The target was a bacterial ribosomal-protein-alanine N-acetyltransferase, or possibly one domain of it: MGYKLDKDEIKNGYTTEAVKRGIDIIFNDFKLHRIEANIMPKNKPSLKVVEKLGFYNEGIAYKYLKINGKWEDHIHMVLLNDKV

The starting binder was an antibody Fv: VH: QVQLTESGPGLVAPSQSLSITCTVSGFSLDNTNVHWVRQPPGKGLEWLVVILPGGGAKYNSALKSRLSISKDNSKSQVFLKMNSLQTDDTAMYYCARGASLDYWGQGTTLTVSS VL: DIELTQSPATLSVTPGDSVSLSCRASQSIYGLLHWYQQKSHESPRLLIKYADDLESGIPSRFSGSGSGTDFTLSINSVETEDFGMYFCQQSLRPPFTFGGGTKLEIK

In silico complex, binder last:
Amino acid sequence: MGYKLDKDEIKNGYTTEAVKRGIDIIFNDFKLHRIEANIMPKNKPSLKVVEKLGFYNEGIAYKYLKINGKWEDHIHMVLLNDKV
Amino acid sequence: QVQLTESGPGLVAPSQSLSITCTVSGFSLDNTNVHWVRQPPGKGLEWLVVILPGGGAKYNSALKSRLSISKDNSKSQVFLKMNSLQTDDTAMYYCARGASLDYWGQGTTLTVSS
Amino acid sequence: DIELTQSPATLSVTPGDSVSLSCRASQSIYGLLHWYQQKSHESPRLLIKYADDLESGIPSRFSGSGSGTDFTLSINSVETEDFGMYFCQQSLRPPFTFGGGTKLEIK
């Protein structure tokens, strides 16, 4: 079981620090083993934030979510909690 | 002041194994990817492997049967092993961090020769 | 695997010239392309991340552009310290491949 950061959380351009606090809550308080940030490739700010936090690119999900009537590709950026 | 430092044996005979260590400072292996990249003399860069914060790894499939990677987060060390060395494994071996490889070590030279 | 093709293989210029180096991907990598400089006997150094984002501490004469499959590194008014090898790398999916490099050399 894991957690997914949705488009709206990433689209709003949350700071690295805000995302890191969310990760700490998810991993330490909720004891989940995986966080997945599914980010549209054009969203460079969000990609840079999760990169700084150690997320790795697990691959591209073609036509992952329907946004404004169109199926859009997303990059699966993943962080694992090896303590669970 | 992020730093990565590689150390290894320098010279190894064919068919033997390589063991090299990347020692890091200024960041935590608990939340940062570390990659190994090699460069044969006078040639380009070849990506080898990444080790993830959780300890899993993704290998270059061309070398996967001969590579293994591990780490000790408490010692800030990443370990690369390569088996069945051949002369064309002669190269500079680097470790580097992150998805955009923003910091690199100085590299350690491996020469495979009898 | 995603292949990256860099051209030209060698680019001979005089200091003060402006140059462009090409990197082409075998499939779309969106903006997940990074540029590195490697001077003789040194480790690679990150110049540009995510196609066009200049890394801190890199001179502003360097810039990047492109998306999808076609990417360009531009050096406005080359300086003597810029001579060396330039590599591109994609970070979309493993293996995180590099291009073959472009050698920037003095005329």
């Amino acid at each position: 079981m894991g957690y997914k950061l949705d488009k709206d959380e990433i689209k709003n351009g949350y700071t690295t620090e805000a995302v890191k606090r969310g990760i700490d809550i998810i991993f330490n308080d909720f004891k989940l083993h995986r966080i997945e940030a599914n980010i549209m490739p054009k969203n460079k700010p969000s990609l840079k934030v999760v990169e700084k936090l150690g997320f790795y690119n697990e691959g591209i999900a073609y036509k992952y979510l329907k946004i404004n009537g169109k199926w859009e590709d997303h990059i699966h950026m993943v962080l694992l909690n090896d303590k669970v | 002041q992020v730093q990565l430092t590689e150390s290894g044996p320098g010279l190894v005979a064919p068919s033997q194994s390589l063991s090299i260590t990347c020692t890091v400072s200024g960041f935590s292996l608990d939340n940062t990817n570390v990659h190994w990249v090699r460069q044969p003399p006078g040639k380009g860069l070849e990506w080898l492997v990444v080790i993830l914060p959780g300890g899993g790894a993704k290998y270059n499939s061309a070398l996967k049967s001969r590579l293994s990677i591990s780490k000790d987060n408490s010692k800030s060390q990443v370990f690369l092993k390569m088996n069945s060395l051949q002369t064309d494994d002669t190269a500079m071996y680097y470790c580097a961090r992150g998805a955009s490889l923003d910091y690199w070590g100085q590299g350690t030279t491996l020469t495979v020769s009898s | 695997d995603i292949e990256l093709t860099q051209s030209p293989a060698t680019l001979s210029v005089t200091p003060g010239d402006s140059v462009s180096l090409s990197c082409r991907a075998s499939q779309s990598i969106y903006g997940l392309l990074h540029w590195y400089q490697q001077k003789s006997h040194e480790s690679p150094r990150l110049l540009i991340k995510y196609a066009d984002d200049l890394e801190s501490g890199i001179p502003s004469r360097f810039s990047g552009s492109g998306s999808g499959t076609d990417f360009t590194l531009s050096i406005n008014s080359v300086e003597t310290e810029d001579f060396g090898m330039y590599f591109c790398q994609q970070s979309l999916r493993p293996p995180f491949t590099f291009g073959g490099g472009t050698k920037l050399e003095i005329k």

The site spanned a target helix carrying Lys44, Lys48 and Glu51, a loop at Gly54, and strands carrying Tyr56, Glu58, Ile60 and Leu80. Initially, VH Asn33 and VH Leu52 rested on Tyr56, VH Ser100 and VL Tyr50 hydrogen-bonded to Glu51, and VL Asp52 and VL Asp53 paired with the two lysines.

Binder residues are marked VH or VL, and unmarked residues belong to the target. Numbering is sequential along each chain and follows no antibody scheme. All structures and binding outcomes came from a predictive model, and none was measured. Each mutant was built from and compared with the working design, the best one up to that point.

## Mutant 1: CDR-H2 and CDR-L1

VH Pro53Phe + VL Leu32Gly was predicted to destabilize the complex severely. The proline had grazed Leu80, and the leucine had packed against Ile75. No reliable pose emerged, so crowding by the new ring and loss of the leucine's packing were only possible causes.

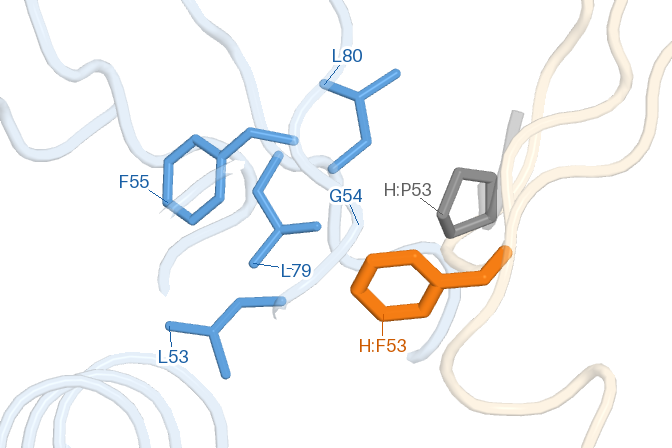
VH Pro53Phe is shown with the old side chain gray, the new one orange, and target residues including Gly54, Leu79 and Leu80 blue. Each close-up shows one of several predicted models, with close polar atoms joined by dashes; some don't hold up in repeat predictions, and the text doesn't count them.

## Mutant 2: CDR-L1 and CDR-L2

VL Tyr30Lys + VL Asp53Ser was predicted to bind far worse. The tyrosine had covered Pro41 and hydrogen-bonded to Asp73, while the aspartate had formed a salt bridge with Lys48. The mutant could not be placed with confidence, perhaps because it gave up both aromatic packing and a charge pair.

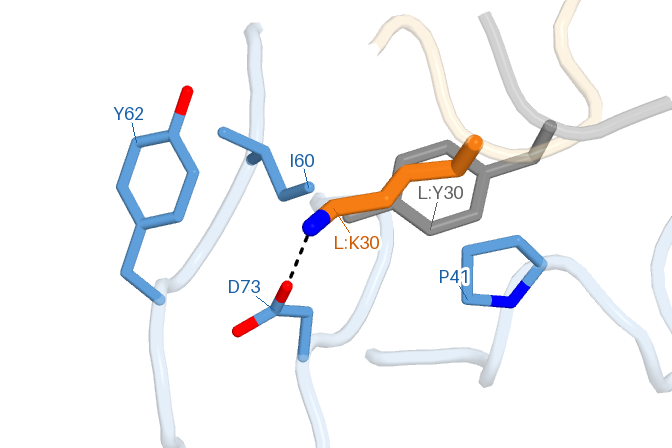
VL Tyr30Lys is shown with target Pro41, Ile60, Tyr62 and Asp73.

## Mutant 3: CDR-H3

With VH Ala99Ser the modelled interface improved, and this became the working design. Alanine had lightly touched Glu51, and serine also brushed Tyr56 and Asn57. A small hydroxyl may have suited these polar neighbours. Elsewhere, VL Leu32 moved from Ile75 to Leu47, while VH Leu52 lost its packing on Tyr56 and VL Tyr30 its bond to Asp73, so the contacts did not clearly explain the gain.

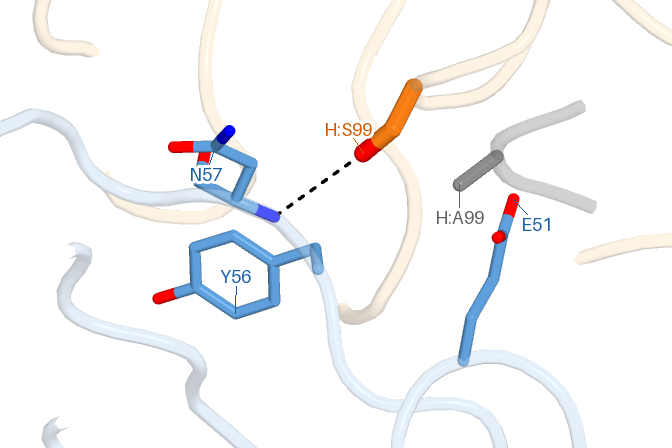
VH Ala99Ser is shown with target Glu51, Tyr56 and Asn57.

## Mutant 4: CDR-H1 and CDR-L3

VH Asn31Asp + VL Pro94Asp was expected to hurt binding. The asparagine had skimmed Gly54, Tyr56 and Asp82. Afterwards, both VH Asp31 and VH Asp30 lay close to Asp82, suggesting repulsion between like charges. VL position 94 made no lasting contact with either side chain.

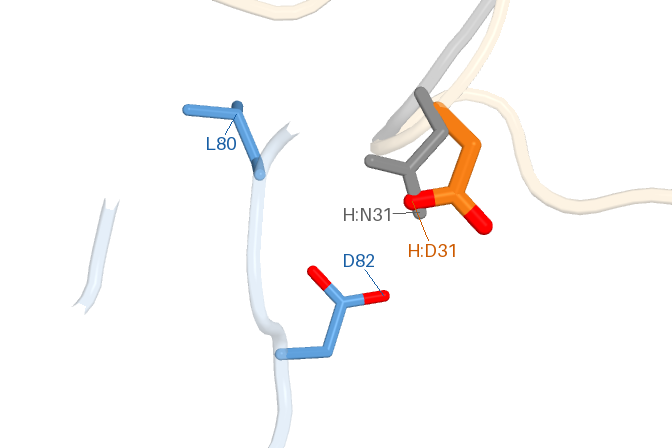
VH Asn31Asp is shown with target Leu80 and Asp82.

## Mutant 5: CDR-H3 and CDR-L1

VH Ser100Tyr + VL Tyr30Leu was predicted to be highly damaging. The serine had hydrogen-bonded to Glu51, and the original tyrosine had lain against Pro41 and Lys42. A bulky ring probably could not reproduce the serine's bond, but without a dependable pose neither mutation could be singled out.

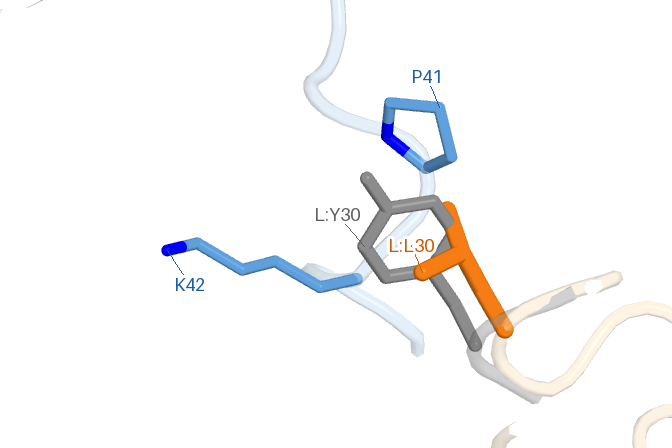
VL Tyr30Leu is shown with target Pro41 and Lys42.

## Mutant 6: CDR-H1 and CDR-L2

The modelled interface deteriorated with VH Asp30Ser + VL Asp52Gln. VL Asp52 had formed salt bridges with Lys44 and Lys48, whereas glutamine scarcely reached Lys44. VH Ser30 gained a hydrogen bond to Asp82 and VL Asp53 paired with Lys48, but these gains apparently did not repay the loss of charge beside the helix.

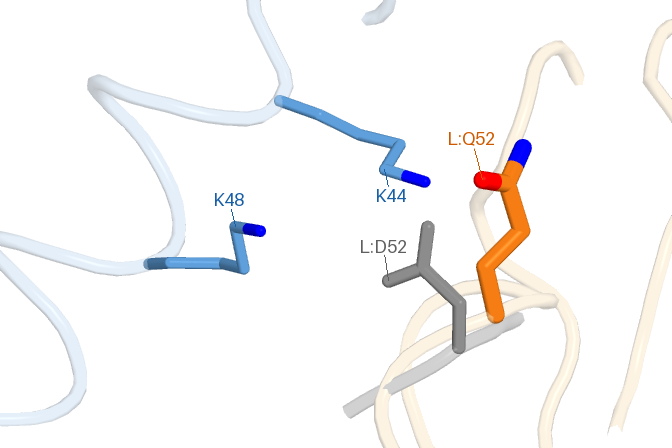
VL Asp52Gln is shown with target Lys44 and Lys48.

## Mutant 7: CDR-L1 and CDR-L3

Much worse binding was predicted for VL Leu32Trp + VL Leu92Trp. Both leucines had touched Pro41, with VL Leu32 also against Leu47 and VL Leu92 against Ile60. Two indole rings may have overfilled this hydrophobic patch, although there was no trustworthy pose to confirm it.

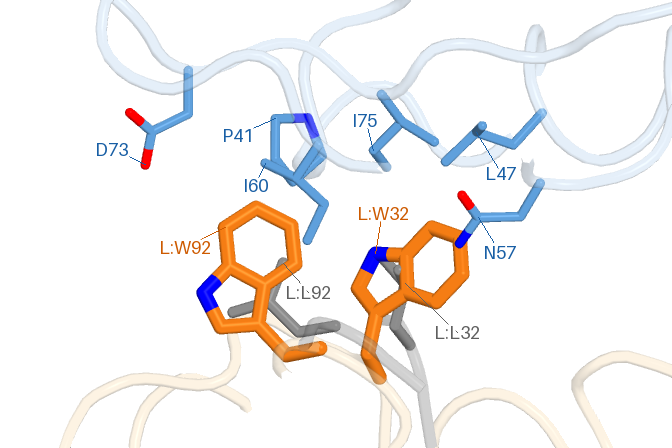
VL Leu32Trp + VL Leu92Trp is shown with target residues including Pro41, Leu47 and Ile60.

## Mutant 8: CDR-H3

VH Gly98Asn + VH Leu101Phe was predicted to be tolerated without benefit, and was not kept. Neither original residue had steadily contacted the target. The asparagine just reached Glu51 and the phenylalanine stayed out of contact. Elsewhere, a salt bridge from VL Asp53 to Lys48 may have been offset by VH Asp30 approaching Asp82.

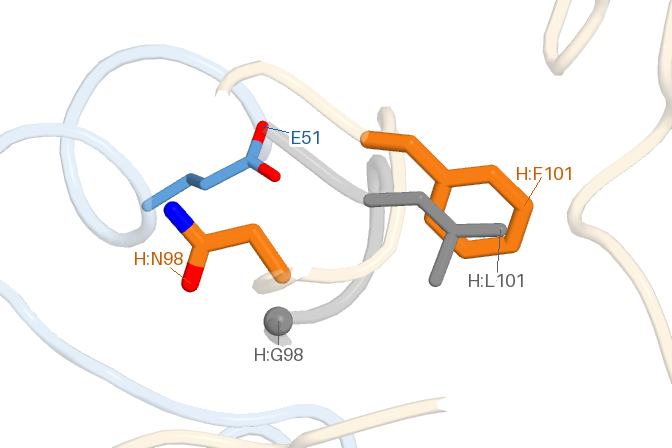
VH Gly98Asn + VH Leu101Phe is shown with target Glu51.

## Mutant 9: CDR-H1 and CDR-H2

VH Asp30Asn + VH Gly54Ala was predicted to stabilize the complex, and both mutations were carried forward. VH Asn30 kept a light touch on Leu80 and added one on Asp82. Alanine brushed Tyr56, Glu58 and Leu80, where glycine had made no steady contact. Removing a charge near Asp82, adding a methyl group, or both could have outweighed the packing lost on Leu47 and Tyr62.

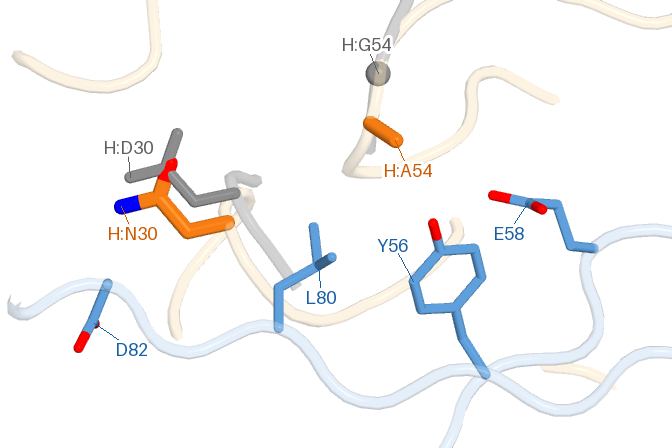
VH Asp30Asn + VH Gly54Ala is shown with target Tyr56, Glu58, Leu80 and Asp82.

## Mutant 10: CDR-H2

VH Pro53Thr was predicted to bind worse. Proline had packed against Tyr56, but threonine settled on Gly54 in a shifted pose. VH Asn31 gained a backbone hydrogen bond with Gly54, while VH Asn33 lost its hold on Tyr56 and the Asn57 backbone. The rigid proline ring may have helped position the neighbouring residues.

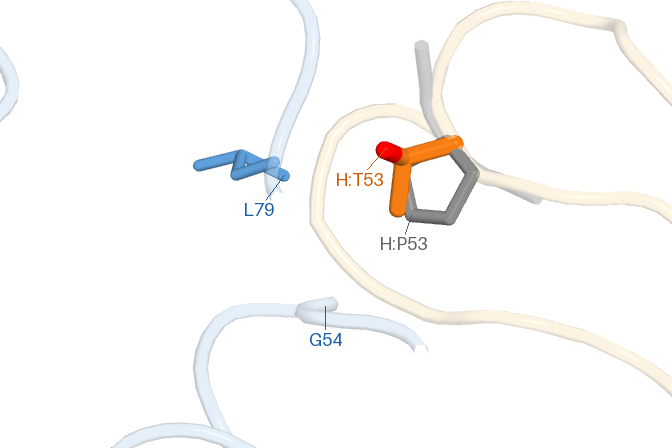
VH Pro53Thr is shown with target Gly54 and Leu79, the old binder overlaid on the new pose.

## Mutant 11: CDR-H2 and CDR-L2

VH Pro53Ile + VL Asp52Asn was expected to hurt badly. It removed the proline that lay on Tyr56 and the charge that engaged Lys44 and Lys48, and yielded no convincing pose. Their shares of the loss were unknown, though every mutant altering either position had been predicted to bind worse.

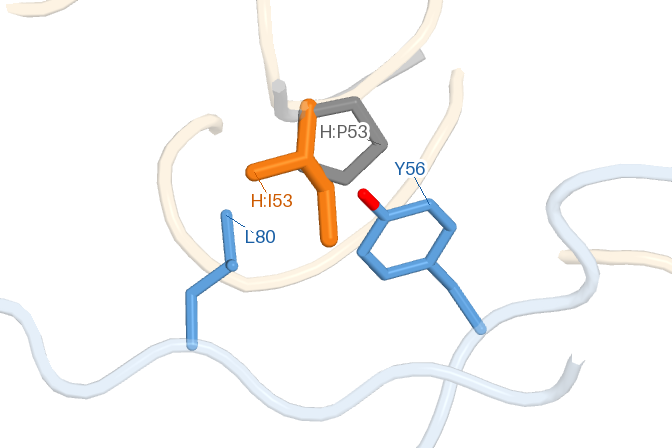
VH Pro53Ile is shown with target Tyr56 and Leu80, the mutant overlaid on the earlier design's pose.

## Mutant 12: CDR-H2 and CDR-L3

VH Leu52Lys + VL Pro94Asp was predicted to be advantageous and became the working design. Leucine had merely leaned on Glu58, whereas lysine formed a salt bridge with it and lay along Tyr56. VL Asp94, unlike the proline, packed against Tyr56 and hydrogen-bonded to it.

The pose shifted: VH Asn33 left Tyr56 and Asn57 to bond with the backbone of Gly54 and Phe55, and VH Asn31 gained a backbone bond with Gly54. VL Pro94Asp had made no steady contact in mutant 4, so its role seemed to depend on context, and neither mutation could be credited alone.

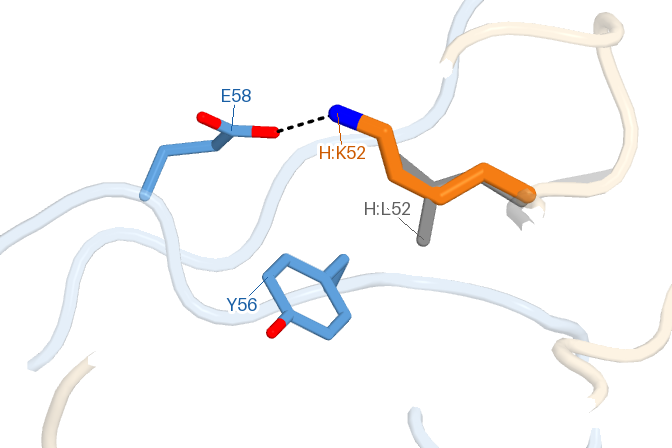
VH Leu52Lys is shown with target Tyr56 and Glu58, the old binder overlaid on the new pose.

## Mutant 13: CDR-H1 and CDR-H2

With VH Asn33Trp + VH Lys58Leu the modelled interface deteriorated sharply. The asparagine's bonds to Gly54 and Phe55 gave way to tryptophan packing on Asn57 and Glu58 and bonding to the Asn57 backbone. Leucine lost the lysine's faint contact with Tyr56. The large ring plausibly drove the accompanying shift in pose, which broke the salt bridge from VH Lys52 to Glu58.

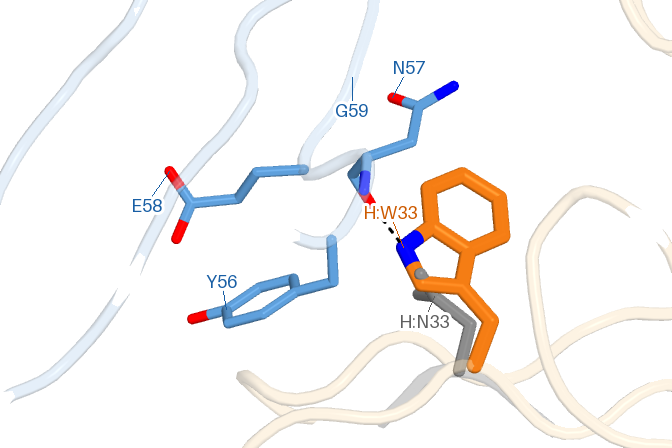
VH Asn33Trp is shown with target Tyr56, Asn57 and Glu58, the old binder overlaid on the new pose.

## Mutant 14: CDR-L3

VL Asp94Trp left predicted binding about the same and was not adopted. Tryptophan traded the aspartate's contacts with Tyr56 for packing on Asn57 and Gly59. As the pose moved, CDR-H1 released Gly54 and Phe55, and VH Asn33 returned to Tyr56 and Asn57. One set of contacts apparently compensated for the other.

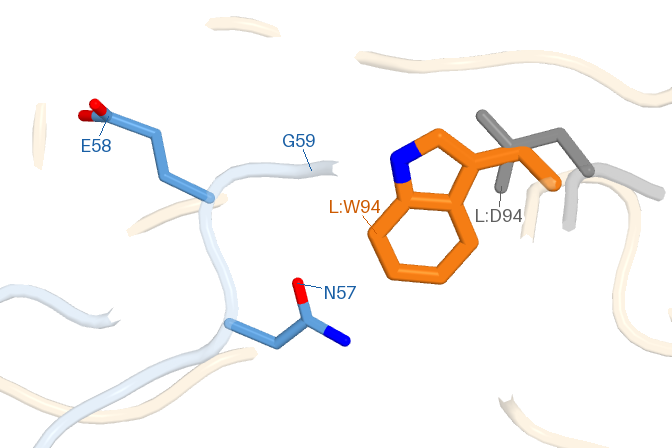
VL Asp94Trp is shown with target Asn57, Glu58 and Gly59, the old binder overlaid on the new pose.

## Mutant 15: CDR-H1 and CDR-H3

VH Thr32Tyr + VH Ser100Ala was predicted to destabilize the complex greatly. The serine had held Glu51 through both backbone and side chain, and the threonine had grazed Gly54. Neither replacement kept a steady contact, and the pose shifted, breaking the bonds to Gly54 and Phe55. Losing the serine hydroxyl was a likely contributor, as in mutant 5, though neither mutant isolated it.

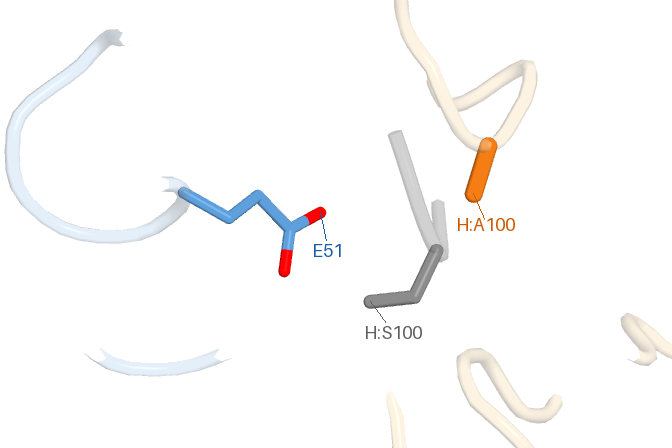
VH Ser100Ala is shown with target Glu51.

## Mutant 16: CDR-H2

VH Ala54Ser was predicted to be damaging. Alanine had nestled against Leu80 and Asp82, whereas serine hydrogen-bonded to Glu58. The binder shifted, and CDR-H1 lost its bonds to Gly54 and Phe55. The new polar contacts seemed to be worth less than the arrangement they displaced.

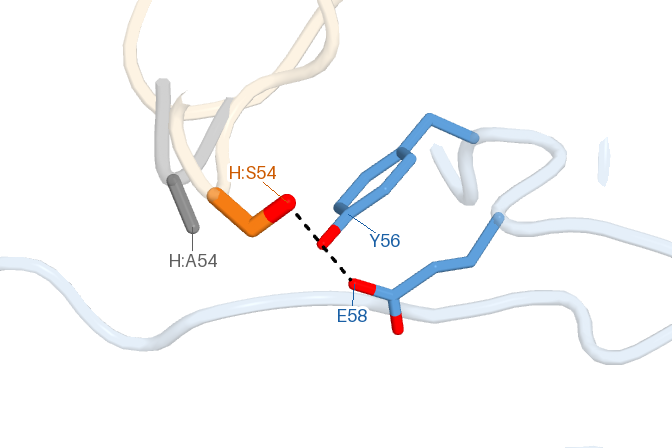
VH Ala54Ser is shown with target Tyr56 and Glu58, the old binder overlaid on the new pose.

## Mutant 17: CDR-H3 and CDR-L3

VH Gly98Asn + VL Phe96Leu was expected to help, and both mutations entered the working design. Asparagine packed against Glu51, which glycine had hardly reached. Leucine kept only a trace of the phenylalanine's contact with Tyr56, but VH Asn33 now packed there, and the VL Ser91 backbone bonded to Asn57. Since VH Gly98Asn had been part of a neutral pair in mutant 8, the gain may have required the smaller leucine or the intervening mutations.

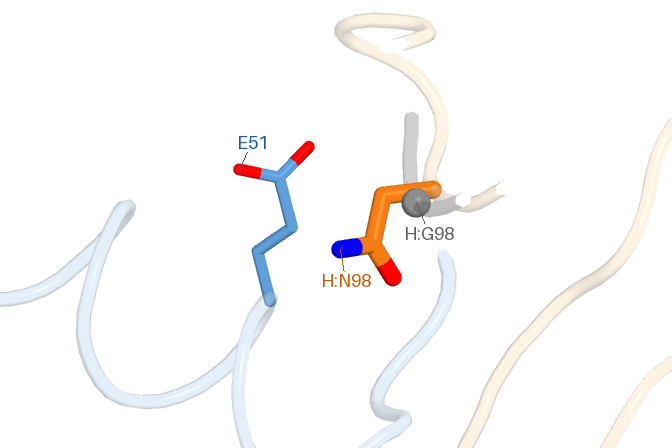
VH Gly98Asn is shown with target Glu51.

## Mutant 18: CDR-H1

VH Asn31Asp + VH Thr32Lys was predicted to be neutral and was not kept. VH position 31 retained its bond with Gly54, which used only backbone atoms. Lysine replaced the threonine's slight contact with Gly54 by a bond to the backbone of target Lys52, while VH Pro53 came away from Leu79. The aspartate may have been easier to accept than in mutant 4 because VH position 30 was no longer acidic.

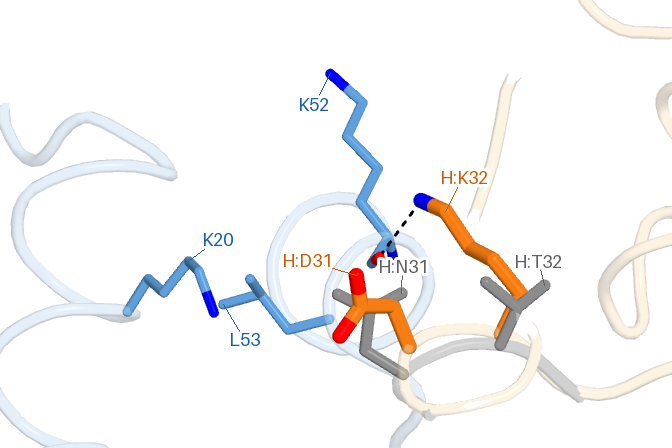
VH Asn31Asp + VH Thr32Lys is shown with target Lys20, Lys52 and Leu53.

## The final design and what the predictions favored

The best design was mutant 17, predicted to bind far better than the start and with a confidently modelled interface. It carried Asp30Asn + Leu52Lys + Gly54Ala + Gly98Asn + Ala99Ser in VH and Pro94Asp + Phe96Leu in VL.

Its sequence was: VH: QVQLTESGPGLVAPSQSLSITCTVSGFSLNNTNVHWVRQPPGKGLEWLVVIKPAGGAKYNSALKSRLSISKDNSKSQVFLKMNSLQTDDTAMYYCARNSSLDYWGQGTTLTVSS VL: DIELTQSPATLSVTPGDSVSLSCRASQSIYGLLHWYQQKSHESPRLLIKYADDLESGIPSRFSGSGSGTDFTLSINSVETEDFGMYFCQQSLRDPLTFGGGTKLEIK

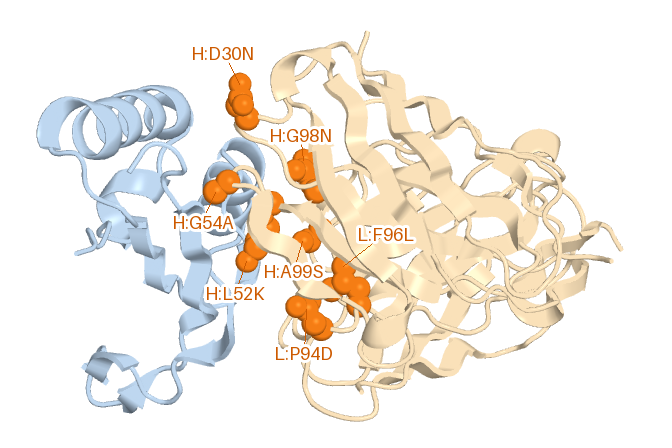
The final complex is shown with the target pale blue, the binder pale orange, and side chains that differ from the start as orange spheres.

Along the target helix, the predictions favored aspartates at VL 52 and VL 53 facing Lys44 and Lys48, with VL Tyr50, which was never varied, packed alongside. Glu51 was met by compact polar residues: VH Asn98, VH Ser99 and VH Ser100. The surface around Pro41 and Ile60 suited VL Tyr30 and leucines at VL 32 and VL 92.

Across the loop and strands, the predictions favored VH Asn33 bonding to the Gly54 and Phe55 backbone, and VH Lys52 covering Tyr56 while pairing with Glu58. Small nonpolar residues, VH Pro53 and VH Ala54, fitted against Leu79 and Leu80. VL position 94 accepted either aspartate or tryptophan.

The changes to avoid were added bulk at VH 33, VH 53, VH 100, VL 32 or VL 92, clustered acids near Asp82, and loss of the CDR-L2 charges or the VH Ser100 hydroxyl. These warnings rested on paired mutations. The most direct evidence came from VH 53 and VH 54, where a single hydroxyl-bearing replacement at either position was enough to weaken predicted binding.